Biochemist: The target is the bacterial PTS sugar transporter subunit IIB: MAKRLKLLTVCGFGVGTSLILKMTIEKVLKGNGIDAEVTNGDVTTASGAGADVIFTSNELYSQLKGNVSVPVIQIDNFMSSDEISEKALPVINKLI

The starting minibinder is: SIHYSFEDVMRAARGIKARAEELLEKGEVDEEQLKEGLRLMKHIRRYVLESGEFSEKEIEEFERLHNEIMGLLERLQQ

Backbone model:
Amino acid sequence: MAKRLKLLTVCGFGVGTSLILKMTIEKVLKGNGIDAEVTNGDVTTASGAGADVIFTSNELYSQLKGNVSVPVIQIDNFMSSDEISEKALPVINKLI
Amino acid sequence: SIHYSFEDVMRAARGIKARAEELLEKGEVDEEQLKEGLRLMKHIRRYVLESGEFSEKEIEEFERLHNEIMGLLERLQQ
Repeated sequence: MAKRLKLLTVCGFGVGTSLILKMTIEKVLKGNGIDAEVTNGDVTTASGAGADVIFTSNELYSQLKGNVSVPVIQIDNFMSSDEISEKALPVINKLI
Repeated sequence: SIHYSFEDVMRAARGIKARAEELLEKGEVDEEQLKEGLRLMKHIRRYVLESGEFSEKEIEEFERLHNEIMGLLERLQQ
């Protein structure tokens, strides 16, 4: 059975903006036929969430990268499916 | 192509507002948090103005909220 990945979105400006990133990721996953769990949160929940991959902003990237052992994907435009597809799919496809 | 509803973009903006208000109240802000807030608002606003998805009334409502948020973020700089 294929492993179901846990993807976490992290933004320093609250759940509302993490939800936007989550929506964009979910749309990319659906368009590619990938079944993964996407959970939103903030920087305080990232290390304890048990995620396989973390998506975050340019501004939080270096802080998170240094504190977790899983891949951290830096996203400039949370609303860009092109950016997310380009950055996320190589990482996700390696893990599934 | 991904379509975000007006409710989606307003919810995101209101979340940024609430966080900015929290940071002002606590006096706890650093330059990276400010840069993140500015970047998030820039991309959301660009989508609202350029996607062609929203009415003039919706854009006007978003712009009022955006201007309020930018005022809050400017206060965090000083």

Structural biologist: Every structure here, and every gain, loss or tie, is a computational estimate rather than a measurement.

Biochemist: Is R19M in the binder likely to strengthen binding?

Structural biologist: No, it probably weakens it. R19, in the binder's first helix, lies against target F13 and hydrogen-bonds to the backbone of target G12. Methionine keeps the F13 contact but has no side-chain donor, so the missing bond may explain the drop.

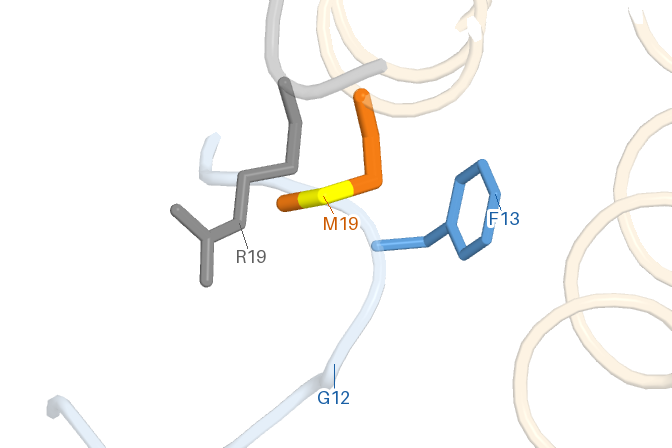
R19M beside target G12 and F13, with the old side chain gray, the new one orange and target residues blue. Here and below, any dashes link polar atoms that lie close in one sampled model; the text counts only contacts that most of the models share.

Biochemist: How does A20E fare against the parent sequence, our best design so far?

Structural biologist: About equally, by prediction. This first-helix alanine only grazes target F13, and glutamate finds no lasting partner. Nearby contacts shuffle without apparent net benefit, so we keep alanine.

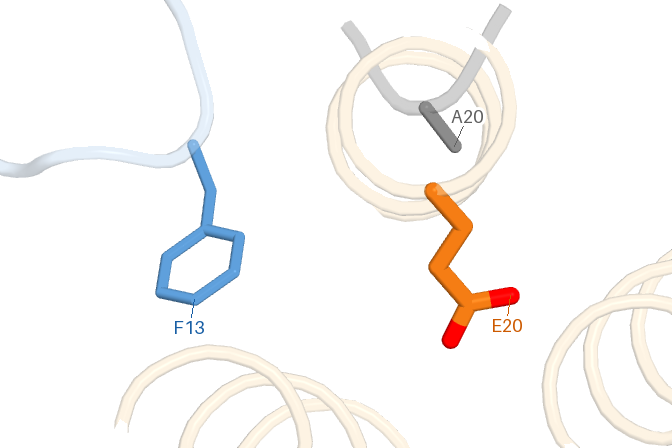
A20E with target F13.

Biochemist: Is binding better after I2V?

Structural biologist: No, it is expected to stay about the same. In the binder's opening loop, I2 rests against target T24, K27 and S81. The shorter valine reaches only K27, suggesting that the other contacts contribute little. The parent sequence stands.

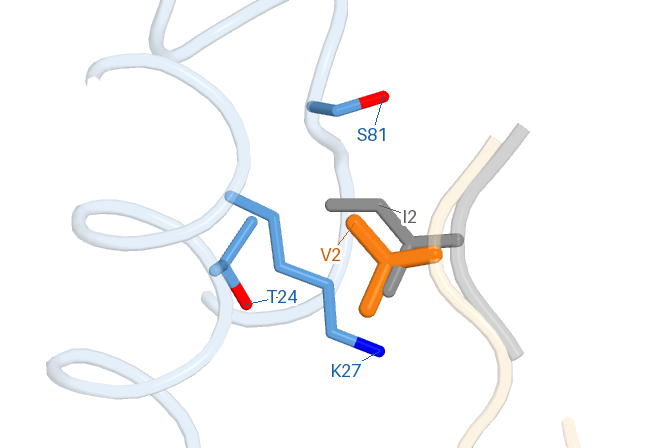
I2V with target T24, K27 and S81.

Biochemist: If the parent sequence acquires R19W, which way would binding move?

Structural biologist: Most likely sharply downward. Arginine's contacts with target G12 and F13 have no counterpart to inspect, because the variant cannot be placed reliably on the target. Perhaps the rigid, bulky ring does not fit where a flexible chain does. R19 stays.

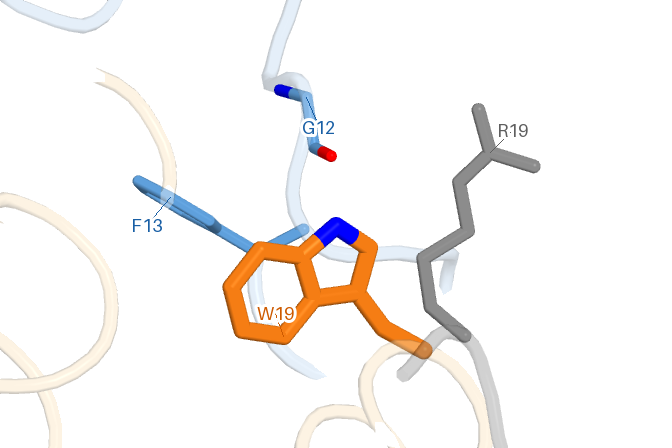
R19W with target G12 and F13.

Biochemist: How would Q33G change the interaction?

Structural biologist: It is predicted to strengthen it. The second-helix glutamine merely brushes target F13, and glycine lightly touches G12 and F13. The notable change is at binder E36, which gains hydrogen bonds to target T17 and the F13 backbone, although binder H43 loses its bonds to target D76. Removing the side chain may let E36 settle into the target loop. Q33G joins the parent sequence.

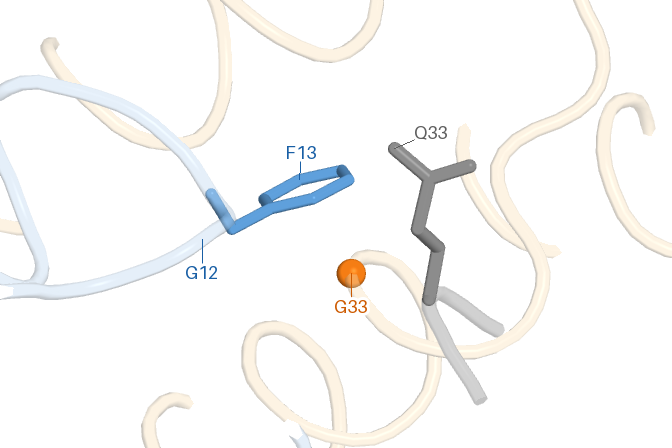
Q33G with target G12 and F13.

Biochemist: Would Y4N+E32Y outcompete the parent sequence?

Structural biologist: No, it would plausibly lose. Binder Y4, in the opening loop, covers target I20, M23 and M79 and hydrogen-bonds to T24. Asparagine bonds to target K27 and the M79 backbone instead, but gives up I20 and M23. At second-helix position 32, tyrosine touches target E59 as glutamate does. Lost hydrophobic cover is a reasonable suspect, though the substitutions cannot be separated. Neither is kept.

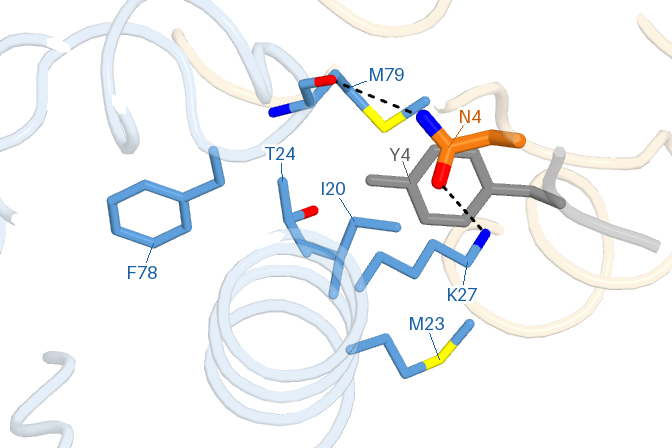
Y4N with target I20, M23, T24, K27 and M79.

Biochemist: Is G15L likely to strengthen binding?

Structural biologist: Yes, likely. Glycine in the first helix hardly reaches target G16, whereas leucine lies across V15 and G16, and binder I16 now meets G16 too. Leucine probably buries more nonpolar surface, and it also favors a helix more than glycine does. We carry G15L forward.

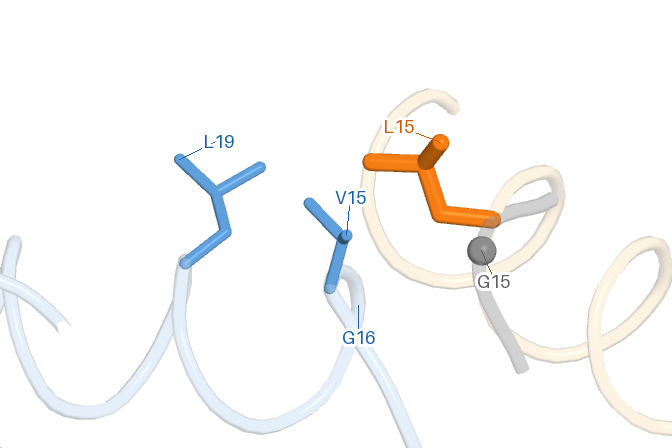
G15L with target V15, G16 and L19.

Biochemist: How does I2K+R39V compare with the parent sequence?

Structural biologist: It is predicted to fare worse. Lysine in the opening loop loses isoleucine's contacts with target K27 and S81. In the second helix, R39 forms salt bridges with target E59 and D76 and bonds to the D76 backbone, while short, uncharged valine scarcely reaches either. Losing that charge pairing seems the likelier cost, but this step does not isolate it. Both are dropped.

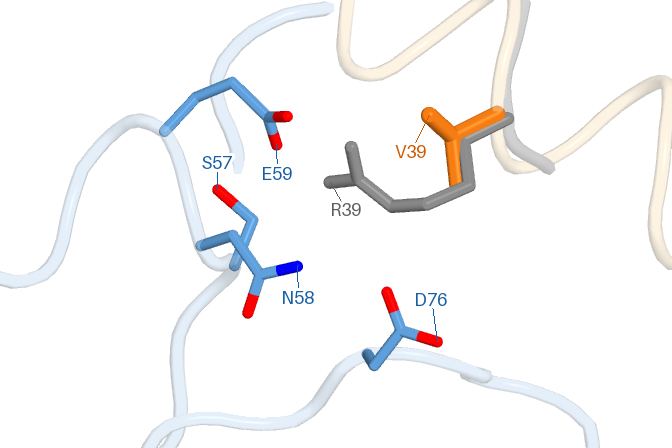
R39V with target S57, N58, E59 and D76.

Biochemist: Is binding better after L15I+L40I, or not?

Structural biologist: Not better; the prediction is far worse. Binder position 15 keeps target G16 but loses V15. Position 40, in the second helix, keeps target T17 and F78 but loses I20. Isoleucine is as hydrophobic as leucine but branches nearer the backbone, so shape may be the problem at either site or both. The leucines stay.

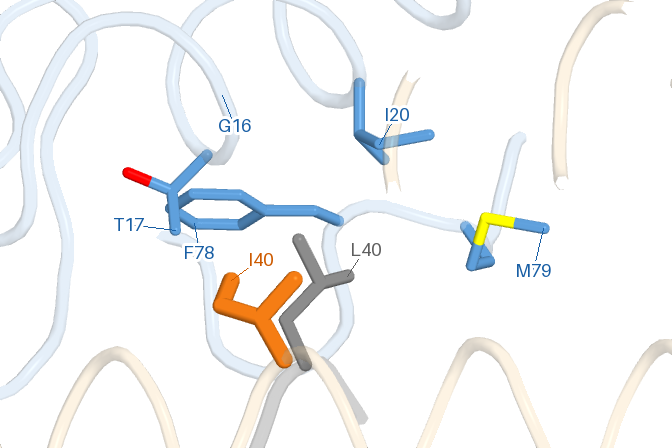
L40I with target T17, I20 and F78.

Biochemist: Suppose the parent sequence acquires R11F. Where does binding go?

Structural biologist: Downward, most likely. Arginine and phenylalanine both lean on target L19 from the first helix, and binder H43 even gains a hydrogen bond to target N77. The contacts do not explain the decline, and we keep arginine.

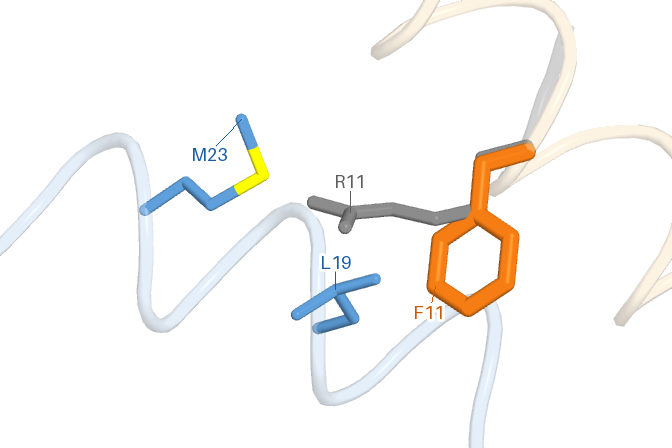
R11F with target L19 and M23.

Biochemist: What would D8E+E36K do to the interaction?

Structural biologist: It would weaken it greatly, as modelled. In the first helix, E8 retains aspartate's contact with target M23 and adds a salt bridge to K27. In the second, E36 hydrogen-bonds to target T17, S57 and the backbone of G12 and F13. Lysine loses all those bonds and finds the target's D76 backbone instead. That site appears to suit an acceptor, despite the negative target E59 nearby, although the paired change leaves the blame uncertain. Neither is adopted.

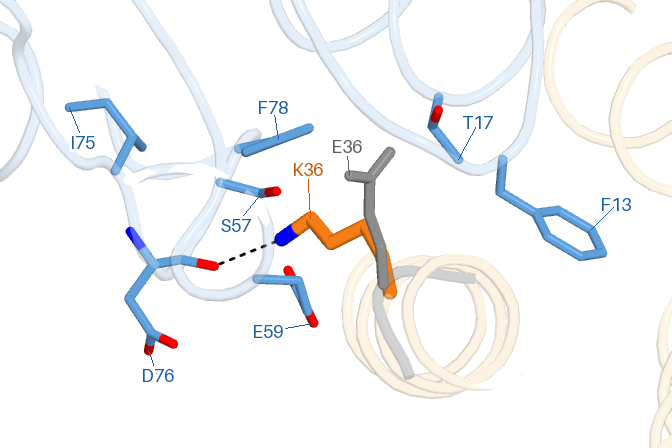
E36K with target F13, T17, S57, E59 and D76.

Biochemist: Would Y4F beat the parent sequence for the target?

Structural biologist: Plausibly not; they look evenly matched. Without its hydroxyl, this loop residue loses hydrogen bonds to target T24 and the M79 backbone. The ring still covers target M23, K27 and M79, and also touches I20 and T24. I infer that ring contact can make up for those bonds. Tyrosine remains.

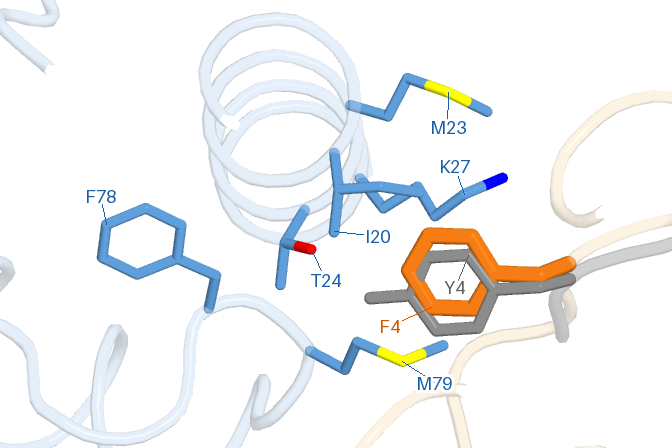
Y4F with target I20, M23, T24, K27 and M79.

Biochemist: Is E32Q likely to tighten binding?

Structural biologist: No, it is probably neutral. Glutamine keeps this second-helix position against target E59 and adds a hydrogen bond to its backbone, while binder R39 loses some contact with target D76. Removing an acid beside an acid sounds helpful, but brings no evident gain, so E32 stays.

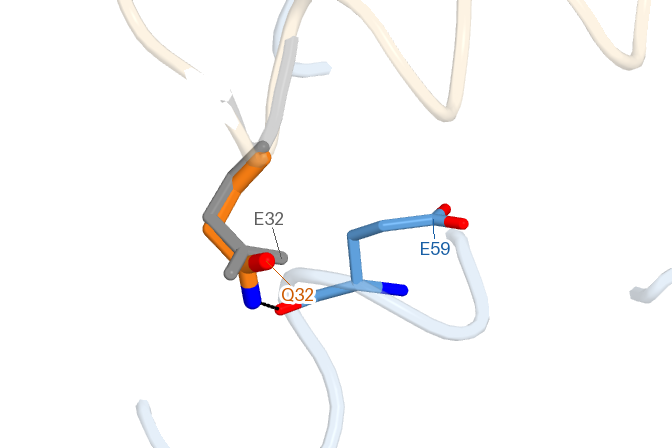
E32Q with target E59.

Biochemist: How does V9P+I44L fare against the parent sequence?

Structural biologist: Worse, by prediction. Neither valine nor proline at binder position 9 holds a contact with the target. In the second helix, leucine at 44 keeps target M79 and adds I20, so lost contacts are no explanation. Proline may disturb the first helix, since it lacks a backbone NH, but neither substitution appears alone. We discard both.

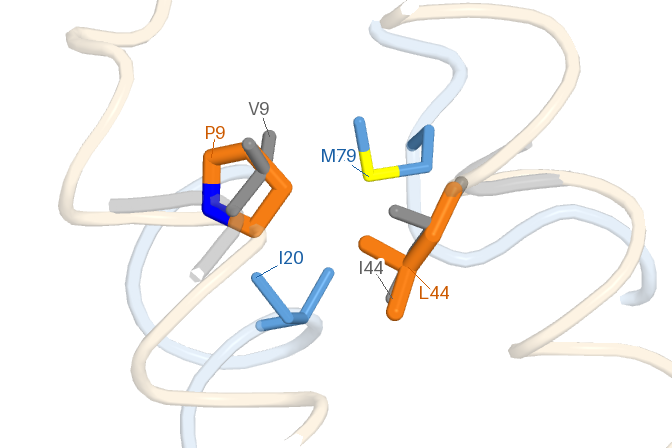
V9P+I44L with target I20 and M79.

Biochemist: Does binding improve after A12E?

Structural biologist: No, it is expected to worsen. This first-helix alanine sits against target I20. Glutamate keeps that contact and adds hydrogen bonds to the target backbone at L19 and I20, but binder R11, L15 and I16 lose their respective contacts with target L19, V15 and G16. A larger, charged side chain may push this stretch away from a nonpolar surface. Alanine stays.

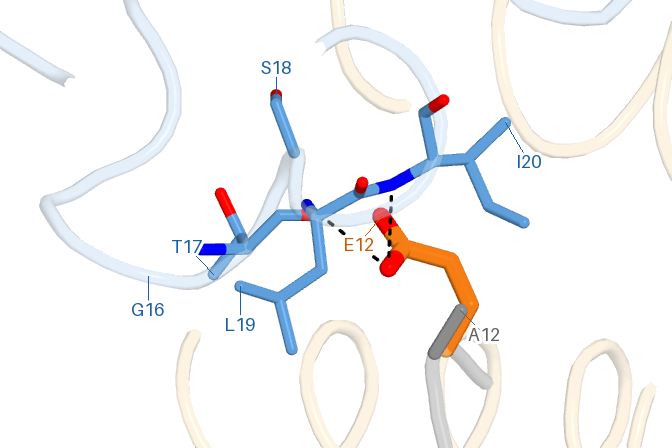
A12E with target G16, T17, L19 and I20.

Biochemist: If the parent sequence acquires V9L+G37A, which direction would binding move?

Structural biologist: Upward, most likely. Leucine in the first helix just reaches target I20 and M79, where valine makes no lasting contact. In the second helix, alanine rests against target F13, which glycine only skims, and binder A20 now meets that ring as well. A snugger fit or a steadier helix could account for it, and the credit belongs to the pair. Both enter the parent sequence.

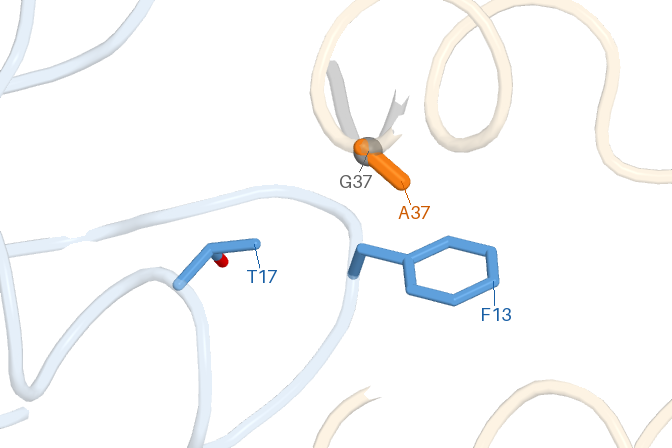
G37A with target F13 and T17.

Biochemist: How would I44D affect the interaction?

Structural biologist: It would probably weaken it. From the second helix, I44 touches target I20 and M79, whereas aspartate retains only M79. Placing a charge against these hydrophobic residues is presumably costly, and aspartate is a poor helix former. Isoleucine is retained.

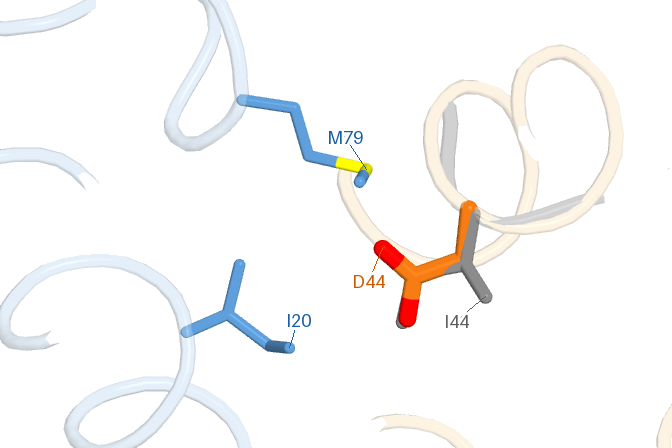
I44D with target I20 and M79.

Biochemist: Would L15V+R39E outcompete the parent sequence?

Structural biologist: No, it would plausibly lose. Valine at binder position 15 touches target V15 and G16, where leucine in the current model touches only G16. Glutamate at 39 loses arginine's whole hold on target N58, E59 and D76, salt bridges included. Repulsion from those acids would fit, and the earlier variant lacking R39 also declines, though both carry another substitution. Neither change is kept.

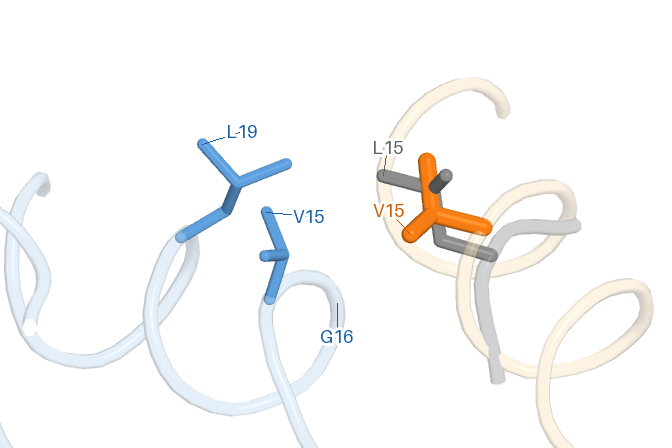
L15V with target V15, G16 and L19.

Biochemist: Which design comes out best overall?

Structural biologist: The one carrying V9L+G15L+Q33G+G37A, which is predicted to bind far better than the start, with a confidently modelled interface.

Its sequence is: SIHYSFEDLMRAARLIKARAEELLEKGEVDEEGLKEALRLMKHIRRYVLESGEFSEKEIEEFERLHNEIMGLLERLQQ

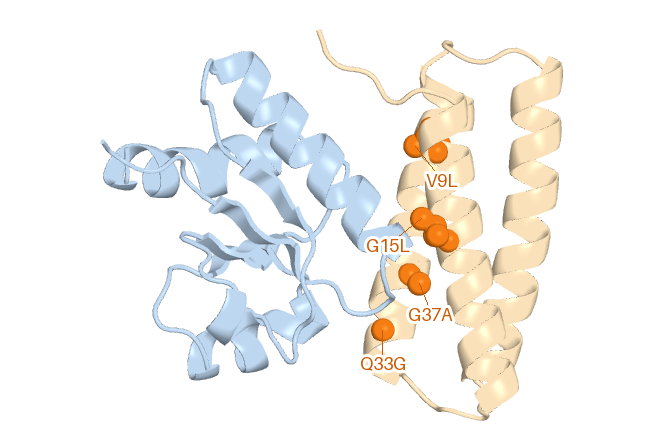
The final complex, with the target pale blue, the binder pale orange and side chains that differ from the start as orange spheres.

Biochemist: What does this target want from a binder?

Structural biologist: The predictions favor a close fit around target F13, supplied by binder I16, R19, A20, L23, A37 and L73. Glycine at binder 33 is favored, and alanine at 37 together with leucine at 9. Arginine at 19 does better than methionine or tryptophan, although its bond to target G12 is absent from the final model.

They also favor hydrophobic cover from target G16 through I20 and M23 to F78 and M79. In the binder, that means leucine at 15 and 40, a small alanine at 12, isoleucine at 44 and an aromatic ring at 4. Arginine is preferred over phenylalanine at 11, for unclear reasons.

The polar anchors appear to be binder E36, accepting hydrogen bonds around target G12, F13, T17 and S57, and binder R39, pairing with target E59 and D76. Support for both comes from their contacts and from paired substitutions. Binder positions 2, 20 and 32 tolerate the single changes tried.

The predictions argue against acids at binder 12 or 44 and against bulky tryptophan at 19. With less certainty about the individual cause, they also disfavor reversing the charge at 36 or 39, replacing both interface leucines at 15 and 40 with isoleucine, and putting proline in the first helix.